The binder covers a largely helical surface of its target, a transcription regulator PadR N-terminal domain-containing protein from a Candidatus Acetothermia bacterium. Nonpolar side chains from the target's C-terminal helices form much of this surface, bordered by charged residues, a central helix and parts of the N-terminal region.

Target sequence: MAARGMLKFWVLKLLSQGSKTGYELIKEIEREVGWQPSPGSVYPLLQMLGDGGLLAARPVGNKVYWELTLEGQRYLNELWDRRKEWLKELGIKEQAVWKAFDDPNHPMRLLPRMAQLVRQAFSQGKAKEAFRILEEARDRLAKLVEEG

Starting design, an 84-residue minibinder of three helices: SDEEEFERKKRRTVKAAKLLLGPFIMLAGMIAEAVGDEELARHLVRFLERLRDRLAGHARRKFGDDAGDEVERAHRKLFDFHIN

Backbone model:
């Protein structure tokens, strides 16, 4: 299954900044994480969160704006607190995360670029080759960590 | 002291394992979300489990069950947050 937790976190976080359409959310998530989430993942998630009372849909003309409810804000605060604990457990300072998002050449920007290339290889029918590369990288990096 | 050095090396090894697990779990989640293919998602899960087992096994062999258990626990927390 897809990484619904990460997409859900970004949707809630961006909506805490103000109401947005699904289209705006897709574009803004792309800016934040470096790859465009699938509309097929975003719109069902918005509906599910709305059905759960975390979001409200507000029609304005031909557009639908999504906004965070009070319950949605409480849920986001809980998710944000869990994120802080996990960063602390990993020894990653929150300030370092902000530096990564501000610098387009920061090493953490490598992950979304790699994911995009892997997804492209999958769409070209090269899934086995792409997995082989990922497995080799995993094994070589694991060996480096074990030797260190 | 020797006890302090052992504990320092243990914490360093566990931390390094966590730092490797996190990015791979995030990468797998990004790949799986965009593809939406159940078979591919299963391959990604197994890919991550093999990394978990390798890193936890290494930590367990070098520093005992508590070190291995901590790596496995970190995998579960990271996986639940990023995948589920």
């Amino acid at each position: 299954m897809a990484a619904r937790g990460m997409l859900k976190f970004w949707v809630l976080k961006l909506l805490s900044q103000g109401s947005k359409t699904g289209y705006e959310l897709i574009k803004e998530i792309e800016r934040e994480v470096g790859w465009q989430p699938s509309p097929g993942s975003v719109y069902p998630l918005l509906q599910m969160l709305g059905d759960g009372g975390l979001l409200a849909a507000r029609p304005v003309g031909n557009k639908v704006y999504w906004e965070l409810t009070l319950e949605g804000q409480r849920y986001l605060n809980e998710l944000w607190d869990r994120r802080k604990e996990w960063l602390k457990e990993l020894g990653i300072k929150e300030q370092a995360v902000w530096k990564a998002f501000d610098d387009p050449n920061h090493p953490m920007r490598l992950l979304p670029r790699m994911a995009q290339l892997v997804r492209q290889a999958f769409s070209q029918g090269k899934a086995k080759e792409a997995f082989r590369i990922l497995e080799e990288a995993r094994d070589r990096l694991a060996k480096l960590v074990e030797e260190g | 002291s020797d006890e302090e050095e052992f504990e320092r090396k243990k914490r360093r090894t566990v931390k390094a394992a966590k730092l490797l697990l996190g990015p791979f779990i995030m990468l797998a989640g990004m790949i799986a979300e965009a593809v939406g293919d159940e078979e591919l998602a299963r391959h990604l899960v197994r890919f991550l489990e093999r990394l978990r087992d390798r890193l936890a096994g290494h930590a367990r062999r070098k520093f005992g069950d508590d070190a291995g258990d901590e790596v496995e626990r970190a995998h579960r927390k990271l996986f639940d947050f990023h995948i589920n």

All structures and binding outcomes described here come from computation, not measurement. Edits and numbered positions always refer to the binder, while a residue name such as W86 refers to the target unless marked as the binder's. Each trial edits the running best, initially the starting design, and is compared with it.

## Trial 1: positions 19 and 81

L to M at position 19 with F to K at position 81 is computed to be strongly unfavorable, and neither edit is kept. In helix 3, the phenylalanine rests against W86, whereas the lysine forms a salt bridge with E89. Binder K18 loses its own bridge to E89, while the methionine in helix 1 meets L90. A charge may be poorly suited beside the tryptophan, though the two edits are not separated.

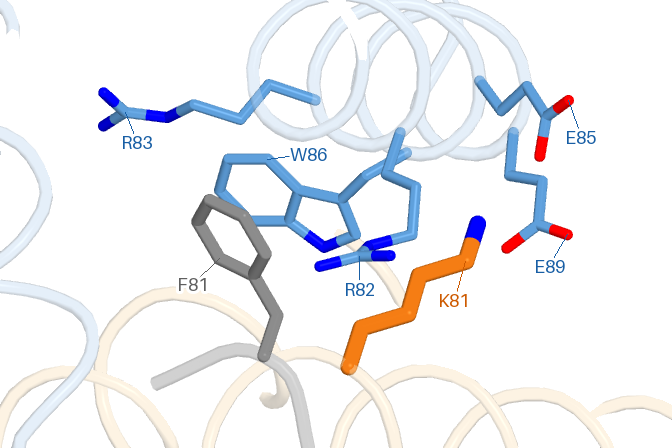
F to K at position 81, with the old side chain gray, the new one orange and target residues, including W86 and E89, blue. Each close-up shows one of several predicted models, with close polar atoms joined by dashes; the text counts only contacts that most of the models share.

## Trial 2: positions 30 and 32

M to L at position 30 and A to L at position 32 leave predicted binding about the same, so the starting design stays. At position 30 in helix 1, leucine fills the same nonpolar site as methionine, among M6, W35, L111, P112 and A115. Position 32 only grazes the target either way.

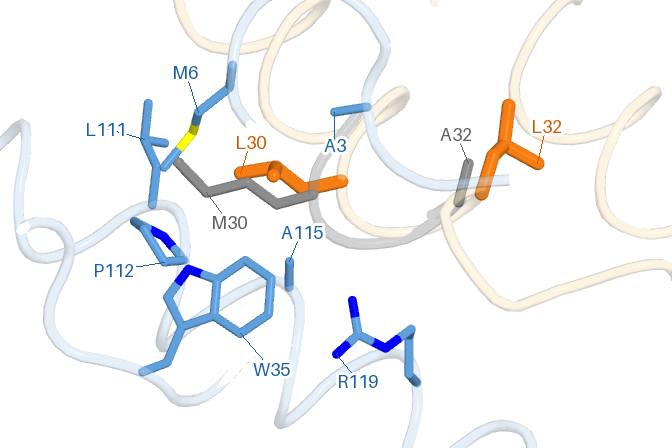
M to L at position 30 and A to L at position 32, with target A3, M6, W35 and L111.

## Trial 3: positions 77 and 82

With K to L at position 77 and H to F at position 82, the modelled interface improves, and this design becomes the running best. In helix 3, position 77 trades a salt bridge with E89 for contact with E85. The histidine hardly engages the target, but the phenylalanine lies against M6 and W86, and its backbone hydrogen-bonds to those of G5 and M6. Burial of a nonpolar ring plausibly helps, although the gain belongs to the pair.

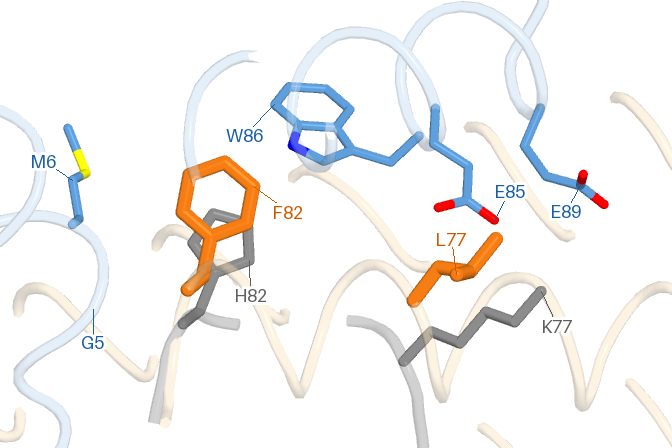
K to L at position 77 and H to F at position 82, with target M6, E85, W86 and E89.

## Trial 4: positions 58 and 78

H to R at position 58 with L to M at position 78 comes out level in the prediction and is not adopted. Arginine in helix 2 retains the hydrogen bond to the E146 backbone, and methionine covers W86 and L90 as leucine does. Both appear to do their predecessors' jobs.

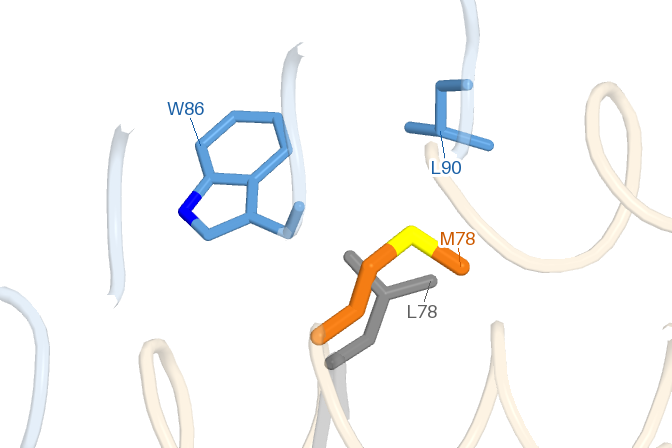
L to M at position 78, with target W86 and L90.

## Trial 5: positions 20 and 38

L to P at position 20 and E to F at position 38 give a far poorer predicted binder, which is discarded. The helix 1 leucine sits against L141, A142 and V145, while proline reaches only V145. Proline also lacks the amide hydrogen that a helix uses, so it may distort the backbone. Position 38 has little target contact in either form.

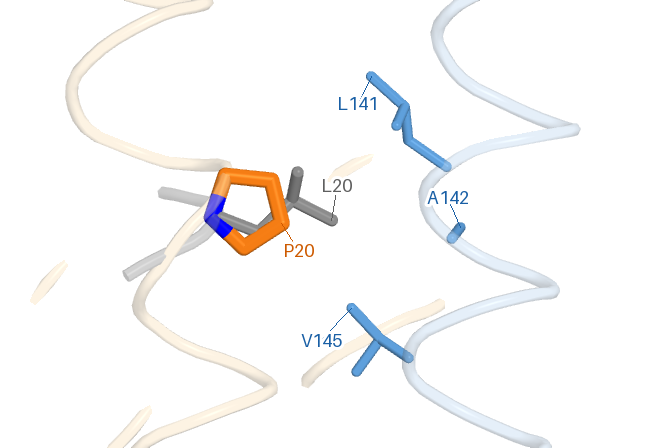
L to P at position 20, with target L141, A142 and V145.

## Trial 6: positions 41 and 47

A to S at position 41 with F to Y at position 47 is computed to be neutral, and the running best stands. In helix 2, tyrosine preserves the ring's contacts with F131, L134, E135 and R138 and hydrogen-bonds to the L134 backbone. Serine bonds to the M1 backbone. These bonds may merely repay the cost of taking hydroxyls out of water.

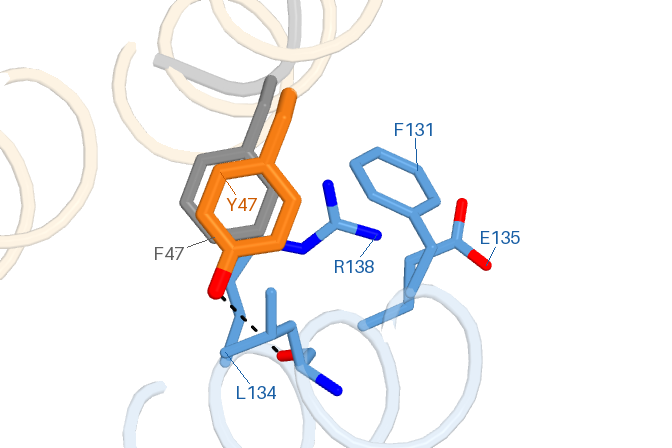
F to Y at position 47, with target F131, L134, E135 and R138.

## Trial 7: positions 33 and 73

After E to Q at position 33 and R to K at position 73, the prediction is essentially unchanged, and neither is retained. Glutamine in helix 1 stays against L7 and W35, suggesting that the charge there is dispensable. Lysine in helix 3 keeps the salt bridge to E89 but not the one to E85.

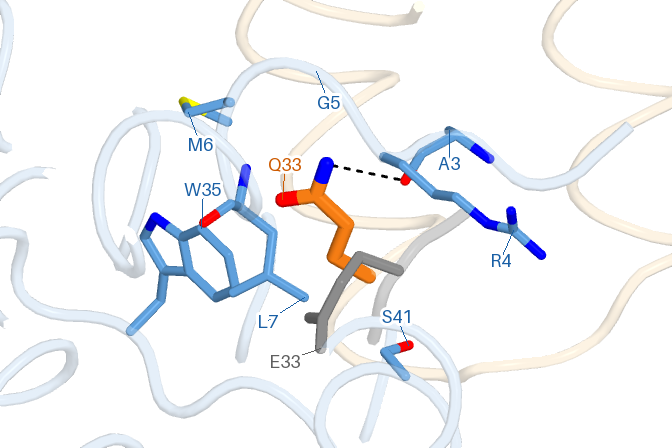
E to Q at position 33, with target A3, L7, W35 and S41.

## Trial 8: positions 34 and 58

A design with A to D at position 34 and H to R at position 58 is predicted to bind about as well as the running best, which stays. Alanine at the end of helix 1 simply touches R119; aspartate forms a salt bridge with it and a hydrogen bond with S38. Arginine again holds E146. Binder A16 and L20 both lose V145, which may offset the polar gains.

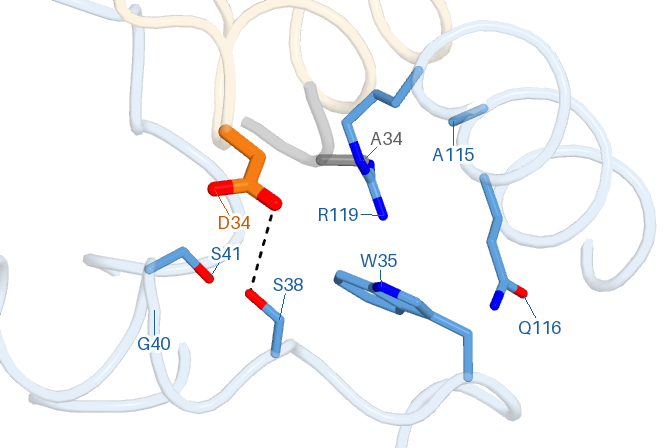
A to D at position 34, with target S38, S41 and R119.

## Trial 9: positions 20, 38 and 77

L to Q at position 20, E to Y at position 38 and L to F at position 77 come out far behind in the prediction and are dropped. The binder cannot be placed reliably, so its new contacts are unknown. A polar amide may suit L141, A142 and V145 less well than leucine does, but any of the edits could contribute.

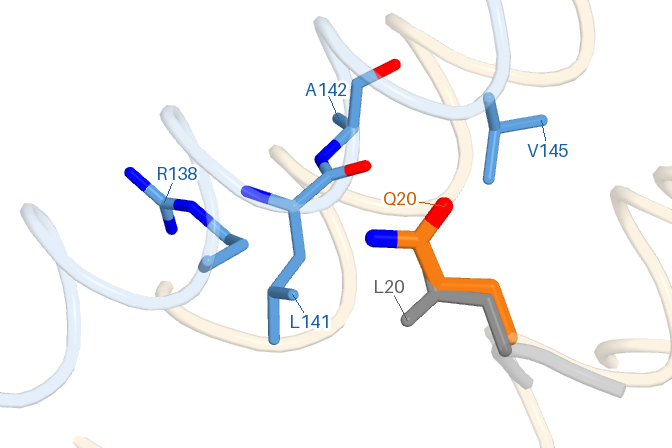
L to Q at position 20, with target L141, A142 and V145.

## Trial 10: positions 20 and 23

L to M at position 20 and P to N at position 23 make no clear difference to predicted binding and are not carried forward. Methionine, flexible and nonpolar, keeps the leucine's contacts with L141, A142 and V145. Further along helix 1, asparagine largely gives up the proline's contact with L111, at no evident net cost.

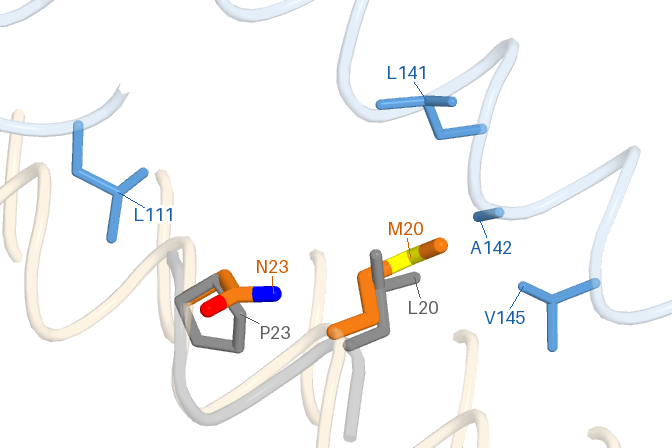
L to M at position 20 and P to N at position 23, with target L111, L141, A142 and V145.

## Trial 11: positions 20 and 47

With L to H at position 20 and F to D at position 47, the modelled interface deteriorates, and both are rejected. Histidine loses A142. Aspartate gains a salt bridge with R138, but gives up the ring's contacts with F131 and L134 and lies near the like charge of E135. The ion pair probably cannot make up for the lost nonpolar contact and added repulsion.

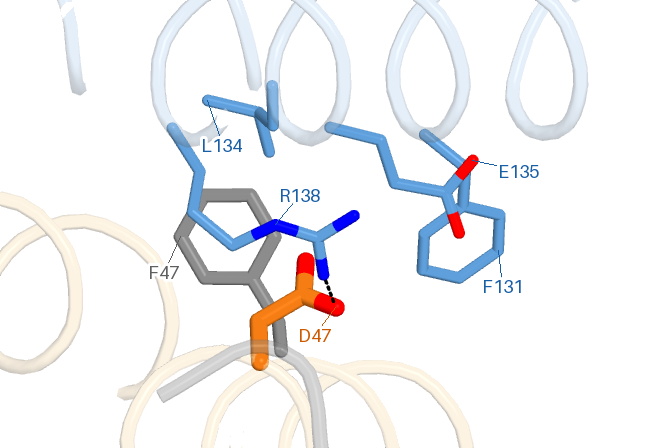
F to D at position 47, with target F131, L134, E135 and R138.

## Trial 12: positions 37 and 81

D to I at position 37 with F to W at position 81 yields an equivalent predicted binder, leaving the running best in place. Position 37, in a loop, has no lasting target contact before or after. Tryptophan remains against R83 and W86 but leaves F9 and L79, so the larger ring appears to offer no advantage.

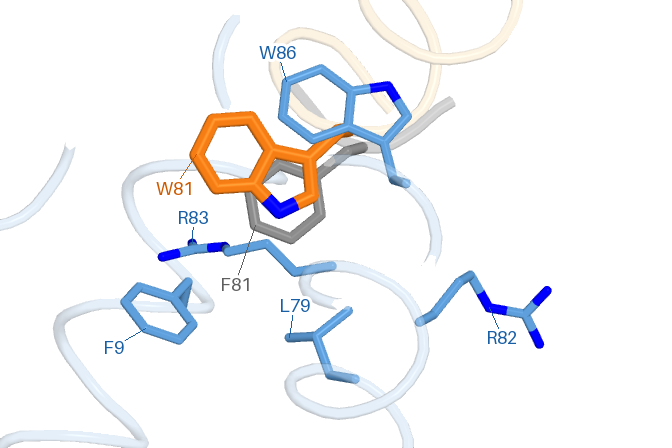
F to W at position 81, with target F9, L79, R83 and W86.

## Trial 13: positions 35, 50 and 81

V to K at position 35, R to E at position 50 and F to L at position 81 are together computed to be neutral and are not kept. Loop position 35 loses F122, and the helix 2 glutamate pairs with R138 while approaching the like-charged E135. Leucine loses nearly all of the ring's contacts, including W86. The contacts do not explain why these losses are tolerated.

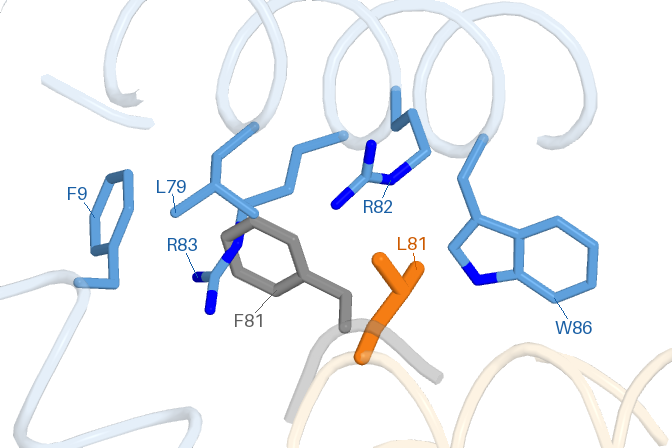
F to L at position 81, with target F9, L79, R83 and W86.

## Trial 14: positions 33 and 34

E to A at position 33 with A to D at position 34 comes out ahead in the prediction and becomes the running best. Alanine keeps W35 but sheds the glutamate's side-chain hydrogen bonds to S38 and S41. Aspartate now bonds to both serines, touches P37 and forms a salt bridge with R119. The same aspartate brings no net gain in trial 8, so removing its longer, like-charged neighbor may let it settle more fully.

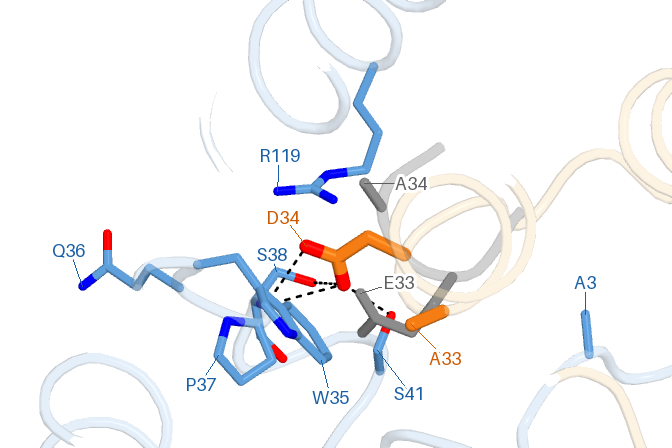
E to A at position 33 and A to D at position 34, with target W35, S38, S41 and R119.

## Trial 15: positions 32, 40 and 43

A to V at position 32, L to Y at position 40 and H to R at position 43 produce a better predicted binder, and all are carried forward. In helix 2, tyrosine extends beyond the leucine's contact with F122 to A127 and F131. Arginine keeps the histidine's contact with F131 and adds a salt bridge to E135. Valine, like alanine, touches A3. Wider coverage and charge pairing are likely contributors, though no edit is tested alone.

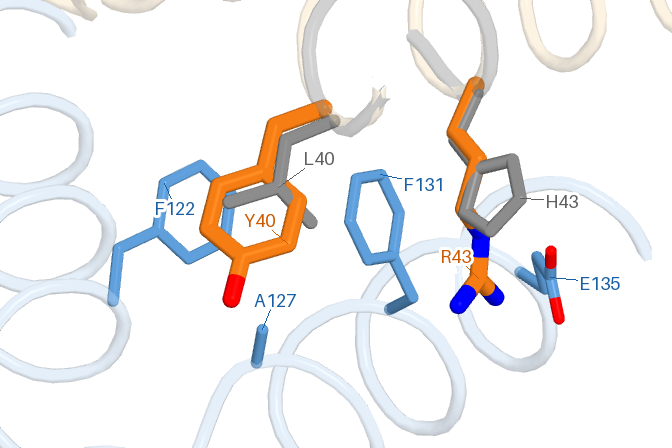
L to Y at position 40 and H to R at position 43, with target F122, A127, F131 and E135.

## Trial 16: positions 55 and 73

With L to G at position 55 and R to A at position 73, the design is predicted to bind far worse and is set aside. Glycine removes the leucine's contacts with A142 and V145, and its flexibility may also weaken helix 2. Alanine removes the salt bridge from helix 3 to E89. Either loss could matter.

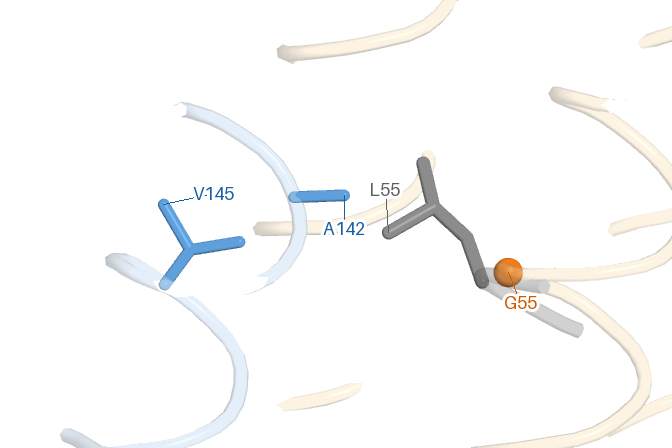
L to G at position 55, with target A142 and V145.

## Trial 17: positions 40, 43 and 47

Y to A at position 40, R to E at position 43 and F to L at position 47 are computed to be unfavorable, so the running best holds. Alanine no longer reaches A127, and glutamate cannot pair with E135. Leucine keeps the phenylalanine's partners, L134, E135 and R138. Smaller side chains and the reversed charge probably loosen the fit of helix 2.

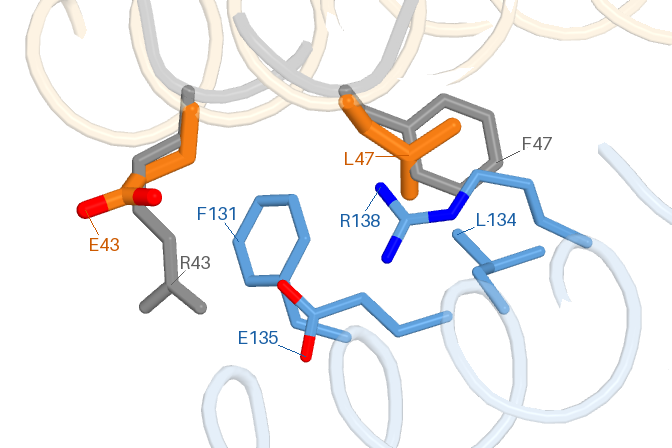
R to E at position 43 and F to L at position 47, with target F131, L134, E135 and R138.

## Trial 18: positions 22 and 41

G to L at position 22 with A to Q at position 41 is computed to be favorable and gives the new running best. Glycine scarcely reaches L90, whereas leucine nestles against W86 and L90, and nearby binder K18 and L19 gain contacts with L90 and I92, respectively. Position 41 remains peripheral. The contacts suggest that leucine fills a gap, perhaps also steadying helix 1, but its effect is not isolated.

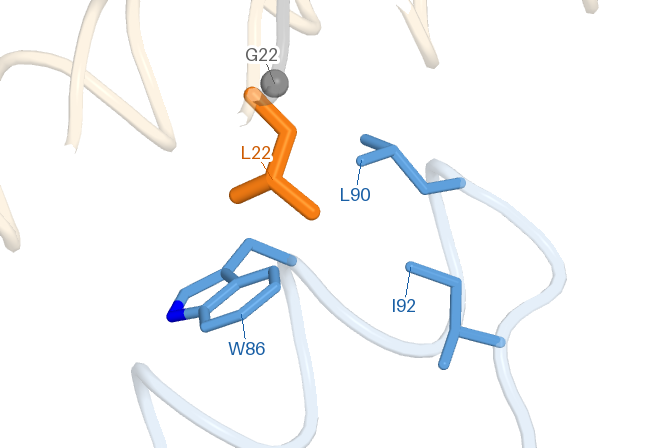
G to L at position 22, with target W86, L90 and I92.

## Trial 19: positions 51 and 58

L to P at position 51 and H to Q at position 58 come out behind in the prediction and are not adopted. Proline still touches R138, but glutamine lacks the histidine's hydrogen bond to the E146 backbone. Between them, binder R54 loses its salt bridge with D139 and its contact with A142, possibly because proline distorts helix 2.

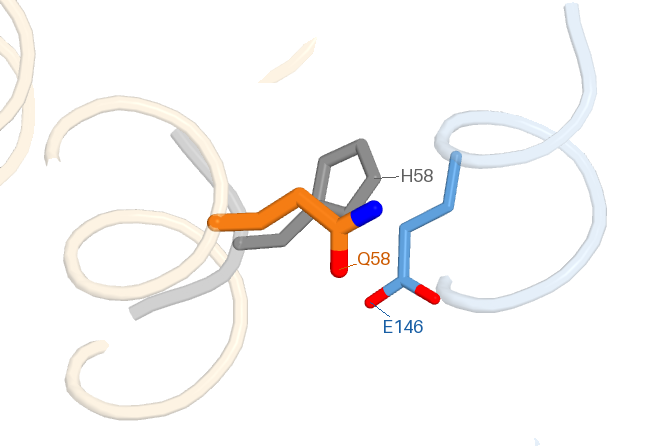
H to Q at position 58, with target E146.

## The resulting design and the target's preferences

The best design overall is that of trial 18, which also carries the edits of trials 3, 14 and 15. It is predicted to bind far better than the starting design, and its interface is modelled with confidence.

Final sequence: SDEEEFERKKRRTVKAAKLLLLPFIMLAGMIVADVGDEEYQRRLVRFLERLRDRLAGHARRKFGDDAGDEVERAHRLLFDFFIN

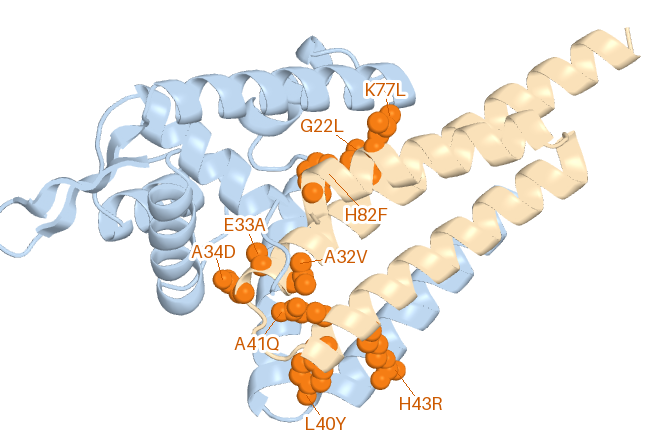
The whole final complex, with the target pale blue, the binder pale orange and side chains that differ from the start as orange spheres.

The predictions favor a broad nonpolar face built from all three binder helices. Binder L20, F24, F47 and L55 cover the target's last helix from L134 to V145, while binder L27, M30 and I31 cover the stretch from L111 to V118. Binder L22, L77, L78, F81 and F82 gather around target W86, and binder Y40 reaches target F122 and A127. Similar side chains appear acceptable at several sites: methionine at positions 20 and 78, leucine at 30, tyrosine at 47, and tryptophan or leucine at 81.

Around this face, the predictions favor matched charges. These are aspartate at position 34 for target R119, S38 and S41, with a small neighbor at position 33; arginine at position 43 for target E135; and basic side chains at positions 18 and 73 for target E89 and at position 54 for target D139 and E146.

The poorer predicted binders suggest what to avoid, although each carries several edits: proline at positions 20 and 51, glycine at 55, polar or charged replacements at 20, 47 and 81 that remove their nonpolar character, and smaller side chains at 40 and 47 combined with an acid at 43.